# A minibinder at the strands and loops of aspartate ammonia-lyase

The target is a *Paenibacillus* protein designated aspartate ammonia-lyase, possibly a single domain of it. Its site combines strand residues with neighbouring loops, presenting methionines among polar and charged side chains. A 76-residue minibinder meets it mainly through its fourth strand and first helix.

Target sequence: MNQWQVSVAAEAIAAALFARAGYDVSVQYGANQPEYDLMVAKGDKMLKVSVKGSQDGGWGLTQSYMSDKNYYAAADAWCRKHKPRTIVCLVQFKDVPIEKMPRVYLAIPQDIADHLKKSANGRGETILYEYKEWTDRAFGAGTTDKIPDNWKFTENRIKEMYLKA

Starting binder: MSEPKLIHKIRKDDFIVHLLKDDEGYEFIVKRQPSGSDDINDGDFYRQLEIKNPEISLETAKSYAEQLLEFVLEEQ

Folding the sequences together gives this model.
Amino acid sequence: MNQWQVSVAAEAIAAALFARAGYDVSVQYGANQPEYDLMVAKGDKMLKVSVKGSQDGGWGLTQSYMSDKNYYAAADAWCRKHKPRTIVCLVQFKDVPIEKMPRVYLAIPQDIADHLKKSANGRGETILYEYKEWTDRAFGAGTTDKIPDNWKFTENRIKEMYLKA
Amino acid sequence: MSEPKLIHKIRKDDFIVHLLKDDEGYEFIVKRQPSGSDDINDGDFYRQLEIKNPEISLETAKSYAEQLLEFVLEEQ
């Protein structure tokens, strides 16, 4: 897939999973598109969903916010661009054959920013890695960065997102 | 297939949300109409959201229209 096909596929997967979980899902369209891709609704509450697809094992989230190699400021700037009641849906296609579901995660922007700051043994990182073992000569040497298991897309994780967002 | 019916309008500042319903569900049309504009013009199309669930109550759909309006305003 190219980068546009990855985006289309990730949004479709996210929409399907929320719908299967019993949520009403809507895609916005018009001349004035917001930063989020989907809206999900159940009961009296709507949430905004920003969908990020990847096929290489990492999501490049904060690179465009980098200035003077300040990973922490970039993570904070990326986080602040998100309005209240926004959640992020992360979709990973690396090593996933077309007949199987990709790996999918949910988190709020602040938890992602906090995770990025702790990455590479506290240096910070611009890429959210699904799994990364740092080499002996890297700044993060002797550490591993991994998406927390409790970020996995489940019915309970959606409920947690409704509480935290 | 029935035509969508306008059920409700909610205005705040320069934005109006039109809530429509048909047999398939609800449509939320956001229009931009600056304050003090002539009531003849419903404003310019800004955004649209669709929920394909006709079982949602009118009160819940109105709450969603209010929330969509809040989201649009916080983006300004």

All structures and binding outcomes here are computed, and none is measured. Each mutant is built on and compared with the reference, the best design so far. Mutations always belong to the binder.

## The helix and its far end

Should the binder carry Phe71Leu and Glu75Gly, its predicted affinity falls sharply. In the reference, helix residue Phe71 lies against the target's Met39, Met46, Lys48 and Arg85, while Glu75 only grazes the target. The mutant cannot be placed reliably, so its contacts are unknown. Leucine offers less surface and glycine tends to loosen helices; either could contribute.

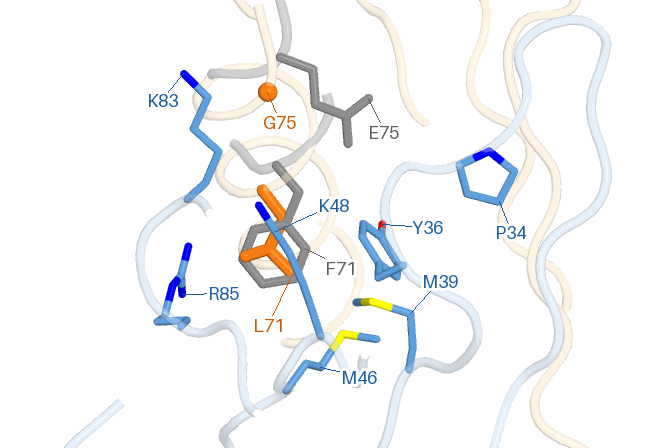
Phe71Leu and Glu75Gly near target Met39, Met46, Lys48 and Lys83, with old side chains gray, new ones orange and target residues blue. These views use one predicted model apiece and draw its polar contacts as dashes; the text follows the consensus of the predictions, so the two can differ.

For Ile56Met with Phe71Met, predicted binding deteriorates. Loop position 56 brushes the target's Asp24 either way, and Met71 keeps the ring's partners. A flexible chain may fill this patch less well than a flat ring, though the contacts show no loss.

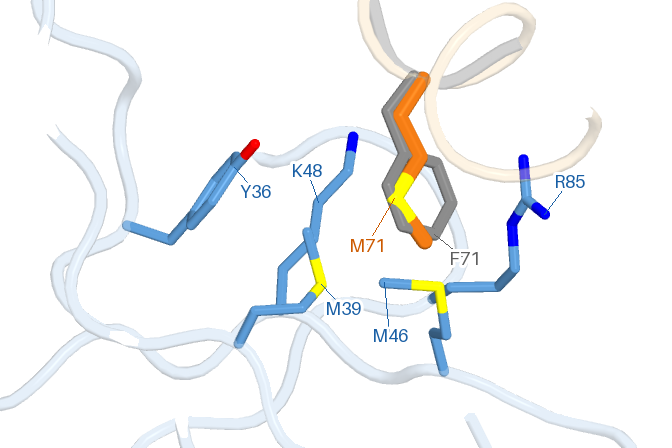
Phe71Met beside target Met39, Met46, Lys48 and Arg85.

The Gln67Glu and Glu74Lys mutant is expected to bind far more weakly than the reference. On the helix, Gln67 hydrogen-bonds to the target's Arg85 and the backbone of its Asp44 and Met46, while Glu74 forms a salt bridge with its Lys48. No dependable complex emerges for the mutant. Glutamate lacks glutamine's hydrogen-bond donor, and Lys74 would face a like charge, so both mutations are suspect.

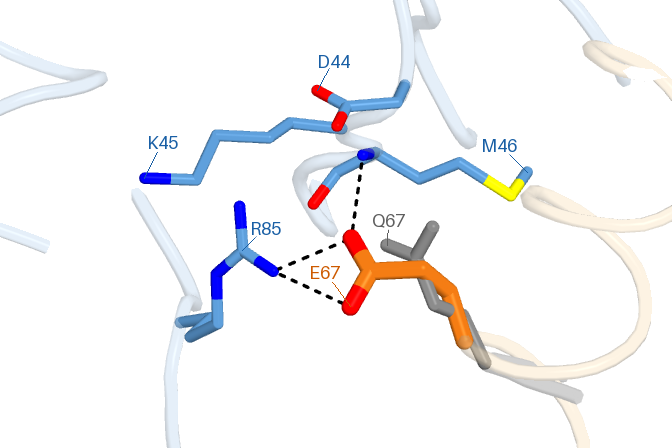
Gln67Glu beside target Asp44, Met46 and Arg85.

## Where strand and helix meet the target

The Glu50Phe and Glu75Leu mutant looks like a step backward in the model. Strand position 50 keeps its backbone hydrogen bond to the target's Ser26, and Leu75 settles against its Lys83, but binder Gln48 stops packing on target Tyr29. The added hydrophobic surface apparently buys little.

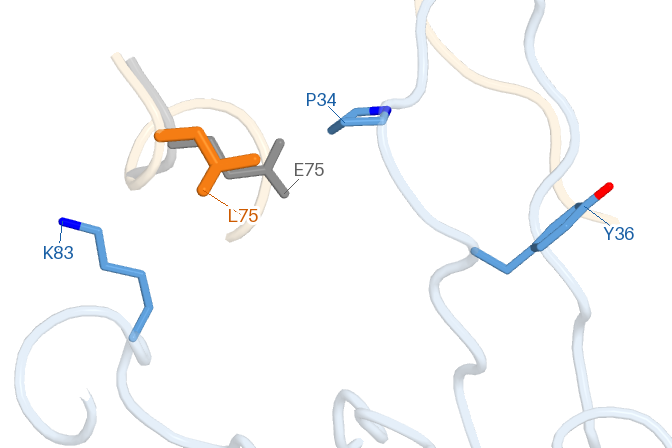
Glu75Leu near target Pro34, Tyr36 and Lys83.

Together, Ile10Val and Tyr64Arg hurt computed binding. Position 10, in the first strand, makes no lasting target contact. Arg64 gains a salt bridge with the target's Asp24 but gives up the tyrosine's packing on its Gly43 and Asp44, and binder Gln67 loses its bond to target Arg85. The new charge pair may not repay the ring's loss.

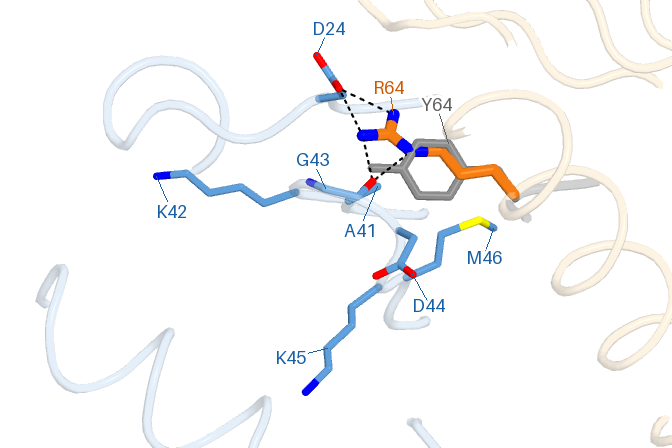
Tyr64Arg among target Asp24, Ala41, Gly43, Asp44 and Met46.

## Position 47 and its surroundings

With Arg47Phe and Glu50Phe, predicted affinity falls. Strand residue Arg47 rests on the target's Gln28 and Pro34 and bonds to its Asn32 backbone; phenylalanine retains only the Gln28 contact. A ring without hydrogen-bonding groups may suit this polar pocket poorly. Phe50 keeps its backbone bond but, present in both this and an earlier mutant predicted to be weaker, could share the blame.

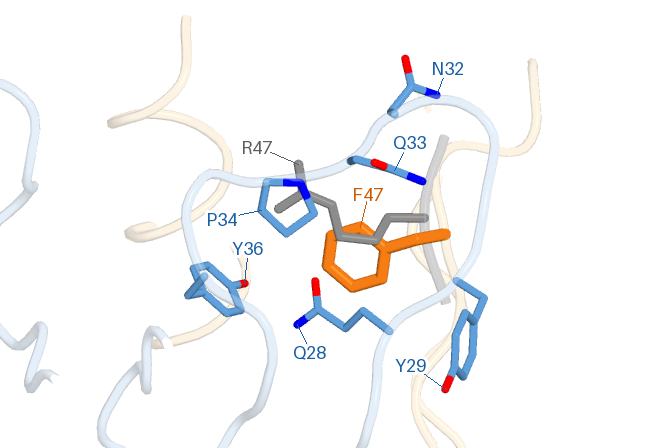
Arg47Phe near target Gln28, Asn32 and Pro34.

For Arg47Gln with Ser63Lys, predicted binding improves. Gln47, whose amide both donates and accepts hydrogen bonds, engages the target's Gln28, Asn32 and Tyr36. On the helix, Lys63 forms a salt bridge with target Asp44, which serine scarcely reaches. Binder Tyr46 also gains backbone pairing with target Ala31. Either mutation could drive the gain, and both enter the reference.

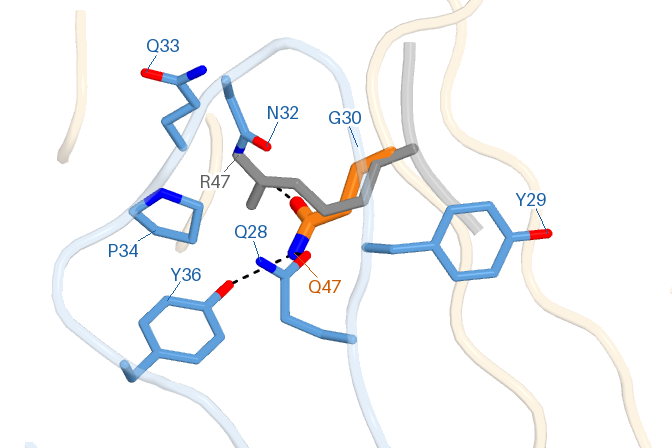
Arg47Gln among target Gln28, Asn32 and Tyr36.

The Gln48Ser and Leu68Tyr mutant is predicted to bind more weakly than this new reference. Ser48 preserves backbone pairing with the target's Tyr29, and Tyr68 reaches from the helix to its Gln28 and Met39. However, binder Tyr46, Gln47 and Leu49 each lose contact with a partner, suggesting that the bulkier tyrosine may crowd the strand.

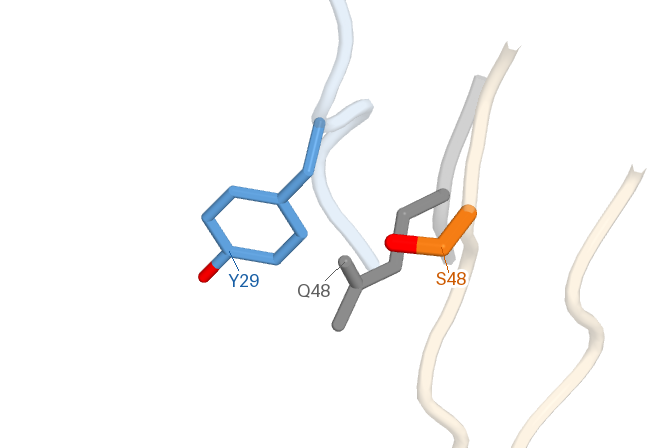
Gln48Ser beside target Tyr29.

In the model, Gly43Pro with Gln47His looks like a setback. Binder loop position 43 has no persistent target contact either way. His47 still bonds to the target's Gln28 and rests on its Pro34, but drops the bonds to its Asn32 and Tyr36. The rigid ring may match these partners less well, or proline may strain the loop.

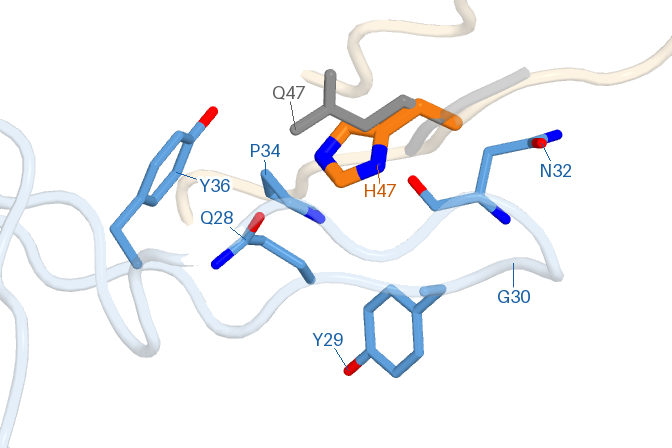
Gln47His near target Gln28, Asn32, Pro34 and Tyr36.

Evaluated together, Gln33Asp and Gln47Arg weaken computed binding. Binder loop position 33 forms no regular target contact. Arg47 bonds to the target's Tyr36 and Asn32 backbone, but loses the hydrogen bond to its Gln28, and binder Tyr46 no longer pairs with target Ala31. Since Lys63 remains, this points toward glutamine at 47, although Asp33 clouds the comparison.

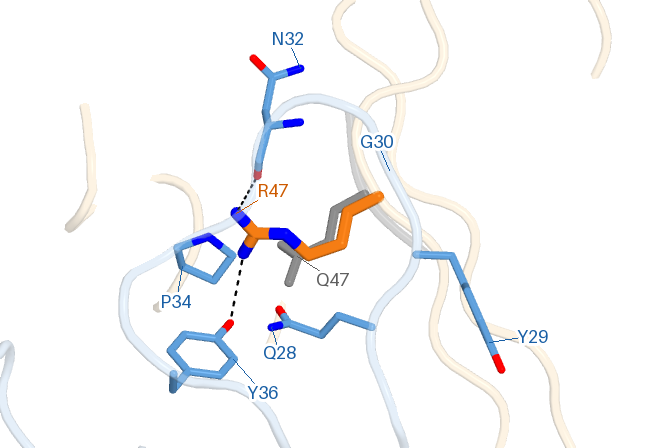
Gln47Arg near target Gln28, Asn32 and Tyr36.

## Packing around the target's Met46

Should the binder carry Ile51Phe and Thr60Ile, its predicted affinity rises. Strand residue Ile51 packs only against the target's Asp24; phenylalanine also spreads over its Val25, Ser26, Ala41 and Met46. On the helix, Ile60 turns a glancing contact with target Gly43 and Asp44 into packing. Greater burial plausibly outweighs Gln47's lost bonds to target Asn32 and Tyr36. Both mutations are carried forward.

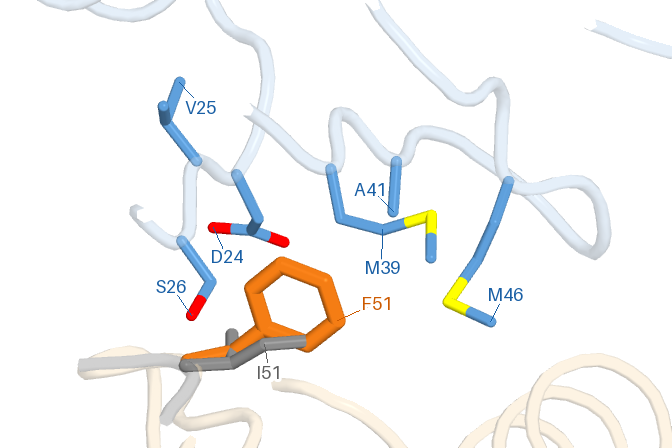
Ile51Phe against target Asp24, Val25, Ser26, Ala41 and Met46.

For Phe71Met with Glu74Gly, the prediction is poorer binding. Met71 loses the ring's contact with the target's Arg85. Gly74 trades the salt bridge with its Lys48 for a backbone hydrogen bond to its Lys83. Both changes strip side-chain contacts from the basic patch, a likely cost.

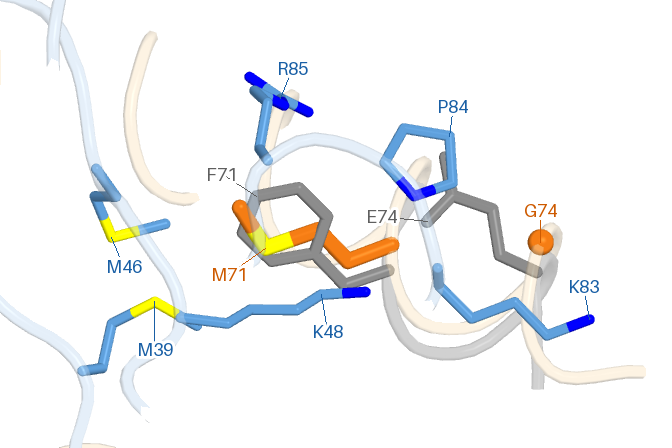
Phe71Met and Glu74Gly near target Lys48, Lys83 and Arg85.

The Phe51Tyr and Ile60Pro mutant is expected to bind more weakly than the reference. Tyr51 keeps the same partners, but Pro60 only skims the target's Gly43 and Asp44, and binder Glu50 loses its backbone bond to target Ser26. Proline may disturb the helix, or the added hydroxyl may shift the strand.

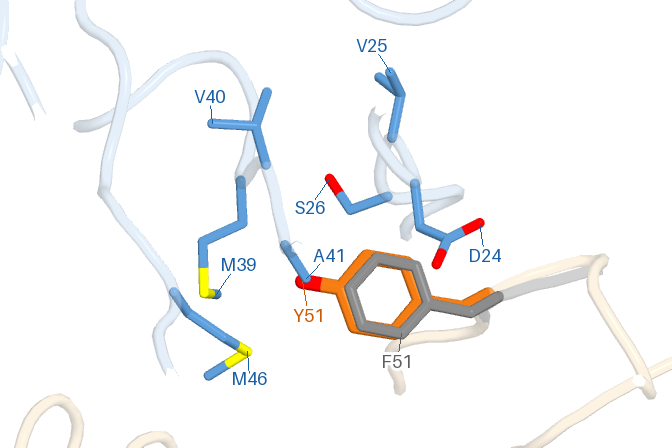
Phe51Tyr against target Asp24, Ser26, Ala41 and Met46.

## The start of the fourth strand

The Phe45Met and Gln48Met mutant looks like a wash in the model, and the reference stands. Met45 gives up packing on the target's Gly30 and just brushes its Ala31, while binder Tyr46 gains a hydrogen bond to its Asn32. Met48 retains backbone pairing with target Tyr29, which needs no particular side chain and may explain the tolerance.

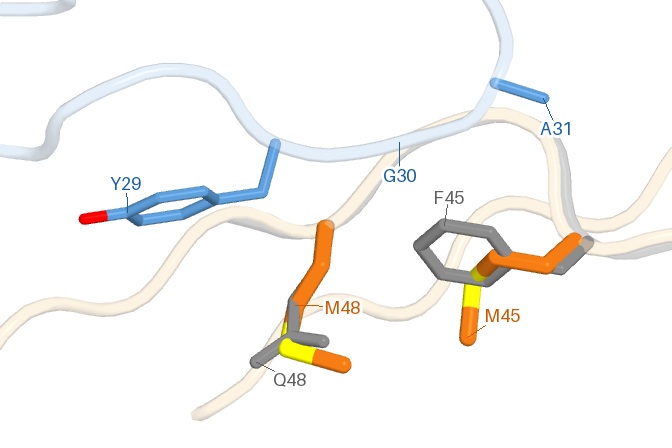
Gln48Met and Phe45Met beside target Tyr29, Gly30 and Ala31.

## The methionine patch and its rim

Leu49Phe and Phe71Leu together do great harm to computed binding. Strand position 49 leaves the target's Ser26 and Met46 for its Gln28 and Tyr36, keeping Met39. Leu71 also loses target Met46, and binder Glu74's salt bridge disappears. Moving the ring from helix to strand seems to uncover Met46. Both Leu71 mutants fare very poorly, though neither isolates that mutation.

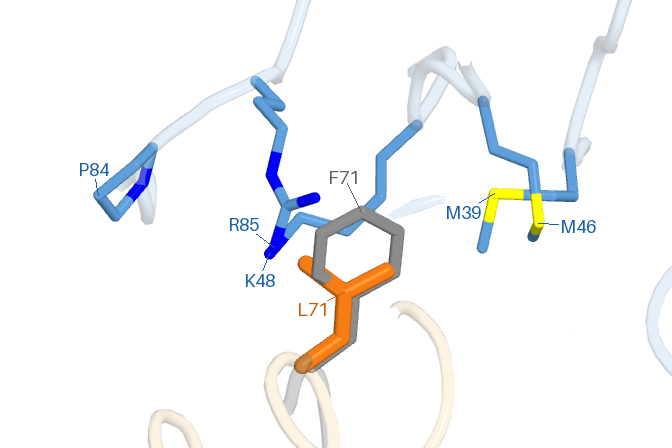
Phe71Leu near target Met39, Met46, Lys48 and Arg85.

With Tyr64Ser and Gln67Leu, predicted affinity drops steeply. Ser64 abandons the ring's packing and its bond to the target's Gly43 backbone, only grazing its Met46. Leu67 rests on that methionine but cannot reproduce glutamine's hydrogen bonds. The helix probably loses both shape fit and polar anchoring.

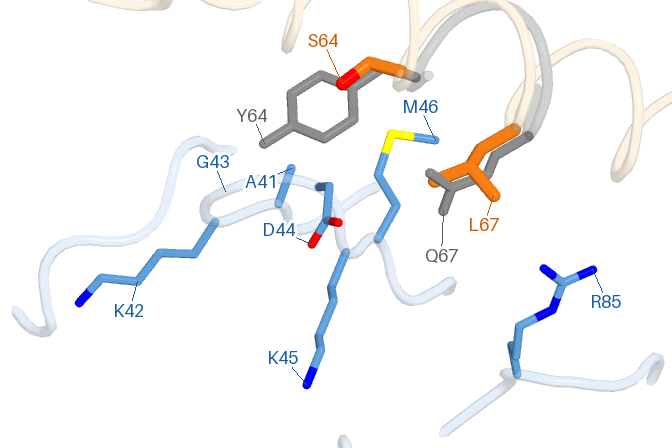
Gln67Leu and Tyr64Ser near target Gly43, Asp44, Met46 and Arg85.

For Leu49Met with Glu75Asp, predicted binding improves. Met49 keeps the target's Met39 and Met46 while releasing its Ser26, and the shorter Asp75 draws back from its Lys83. Binder Gln47 regains its bond to target Tyr36, and Gln67 packs against target Met46. Flexible methionine may let its neighbours settle, though the contacts do not single out a cause. Both mutations are kept.

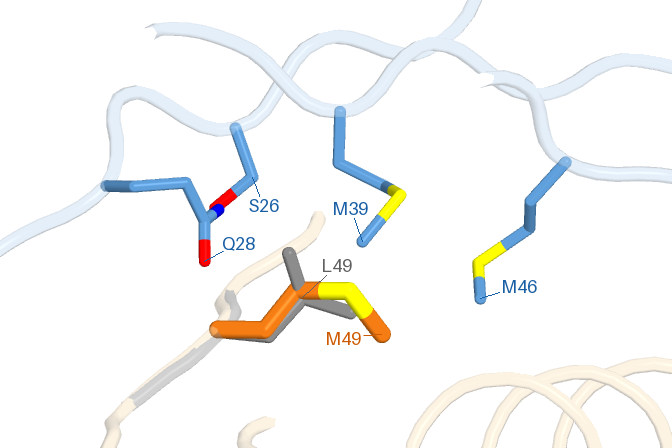
Leu49Met near target Ser26, Met39 and Met46.

## What the site asks of a binder

The best design carries Arg47Gln, Leu49Met, Ile51Phe, Thr60Ile, Ser63Lys and Glu75Asp. Its interface is modelled with confidence, and its predicted binding is far better than the starting binder's.

Final binder: MSEPKLIHKIRKDDFIVHLLKDDEGYEFIVKRQPSGSDDINDGDFYQQMEFKNPEISLEIAKKYAEQLLEFVLEDQ

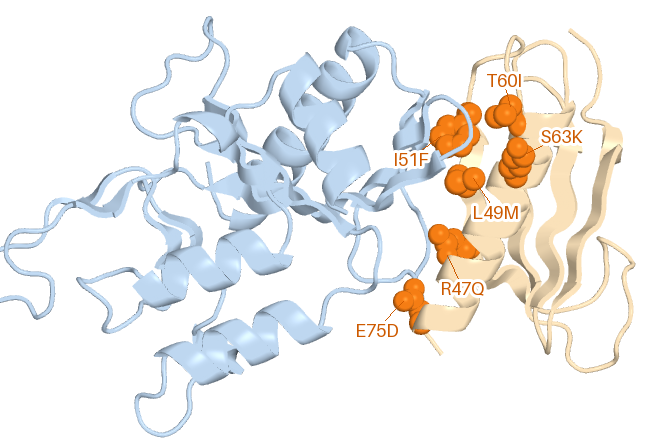
The final complex, with the target pale blue, the binder pale orange and side chains that differ from the start as orange spheres.

The predictions favor a hydrophobic centre over the target's Met39, Ala41 and Met46: flexible Met49 among aromatic Phe51, Tyr64 and Phe71, with Ile60 covering the adjacent target loop. Around it they favor amides at binder positions 47 and 67, lysine at 63 facing target Asp44, and glutamates at 70 and 74 facing target Arg85 and Lys48. The binder's strand adds a backbone bond from position 50 to target Ser26, while positions 45 and 48 appear to tolerate methionine.

The predictions disfavor mutants that replace the rings at 64 or 71, remove the amide at 67 or the acid at 74, put rings at 47, 49, 50 or 68, or place proline at 60. Because every mutation is tested alongside another, these preferences for single positions remain inferences.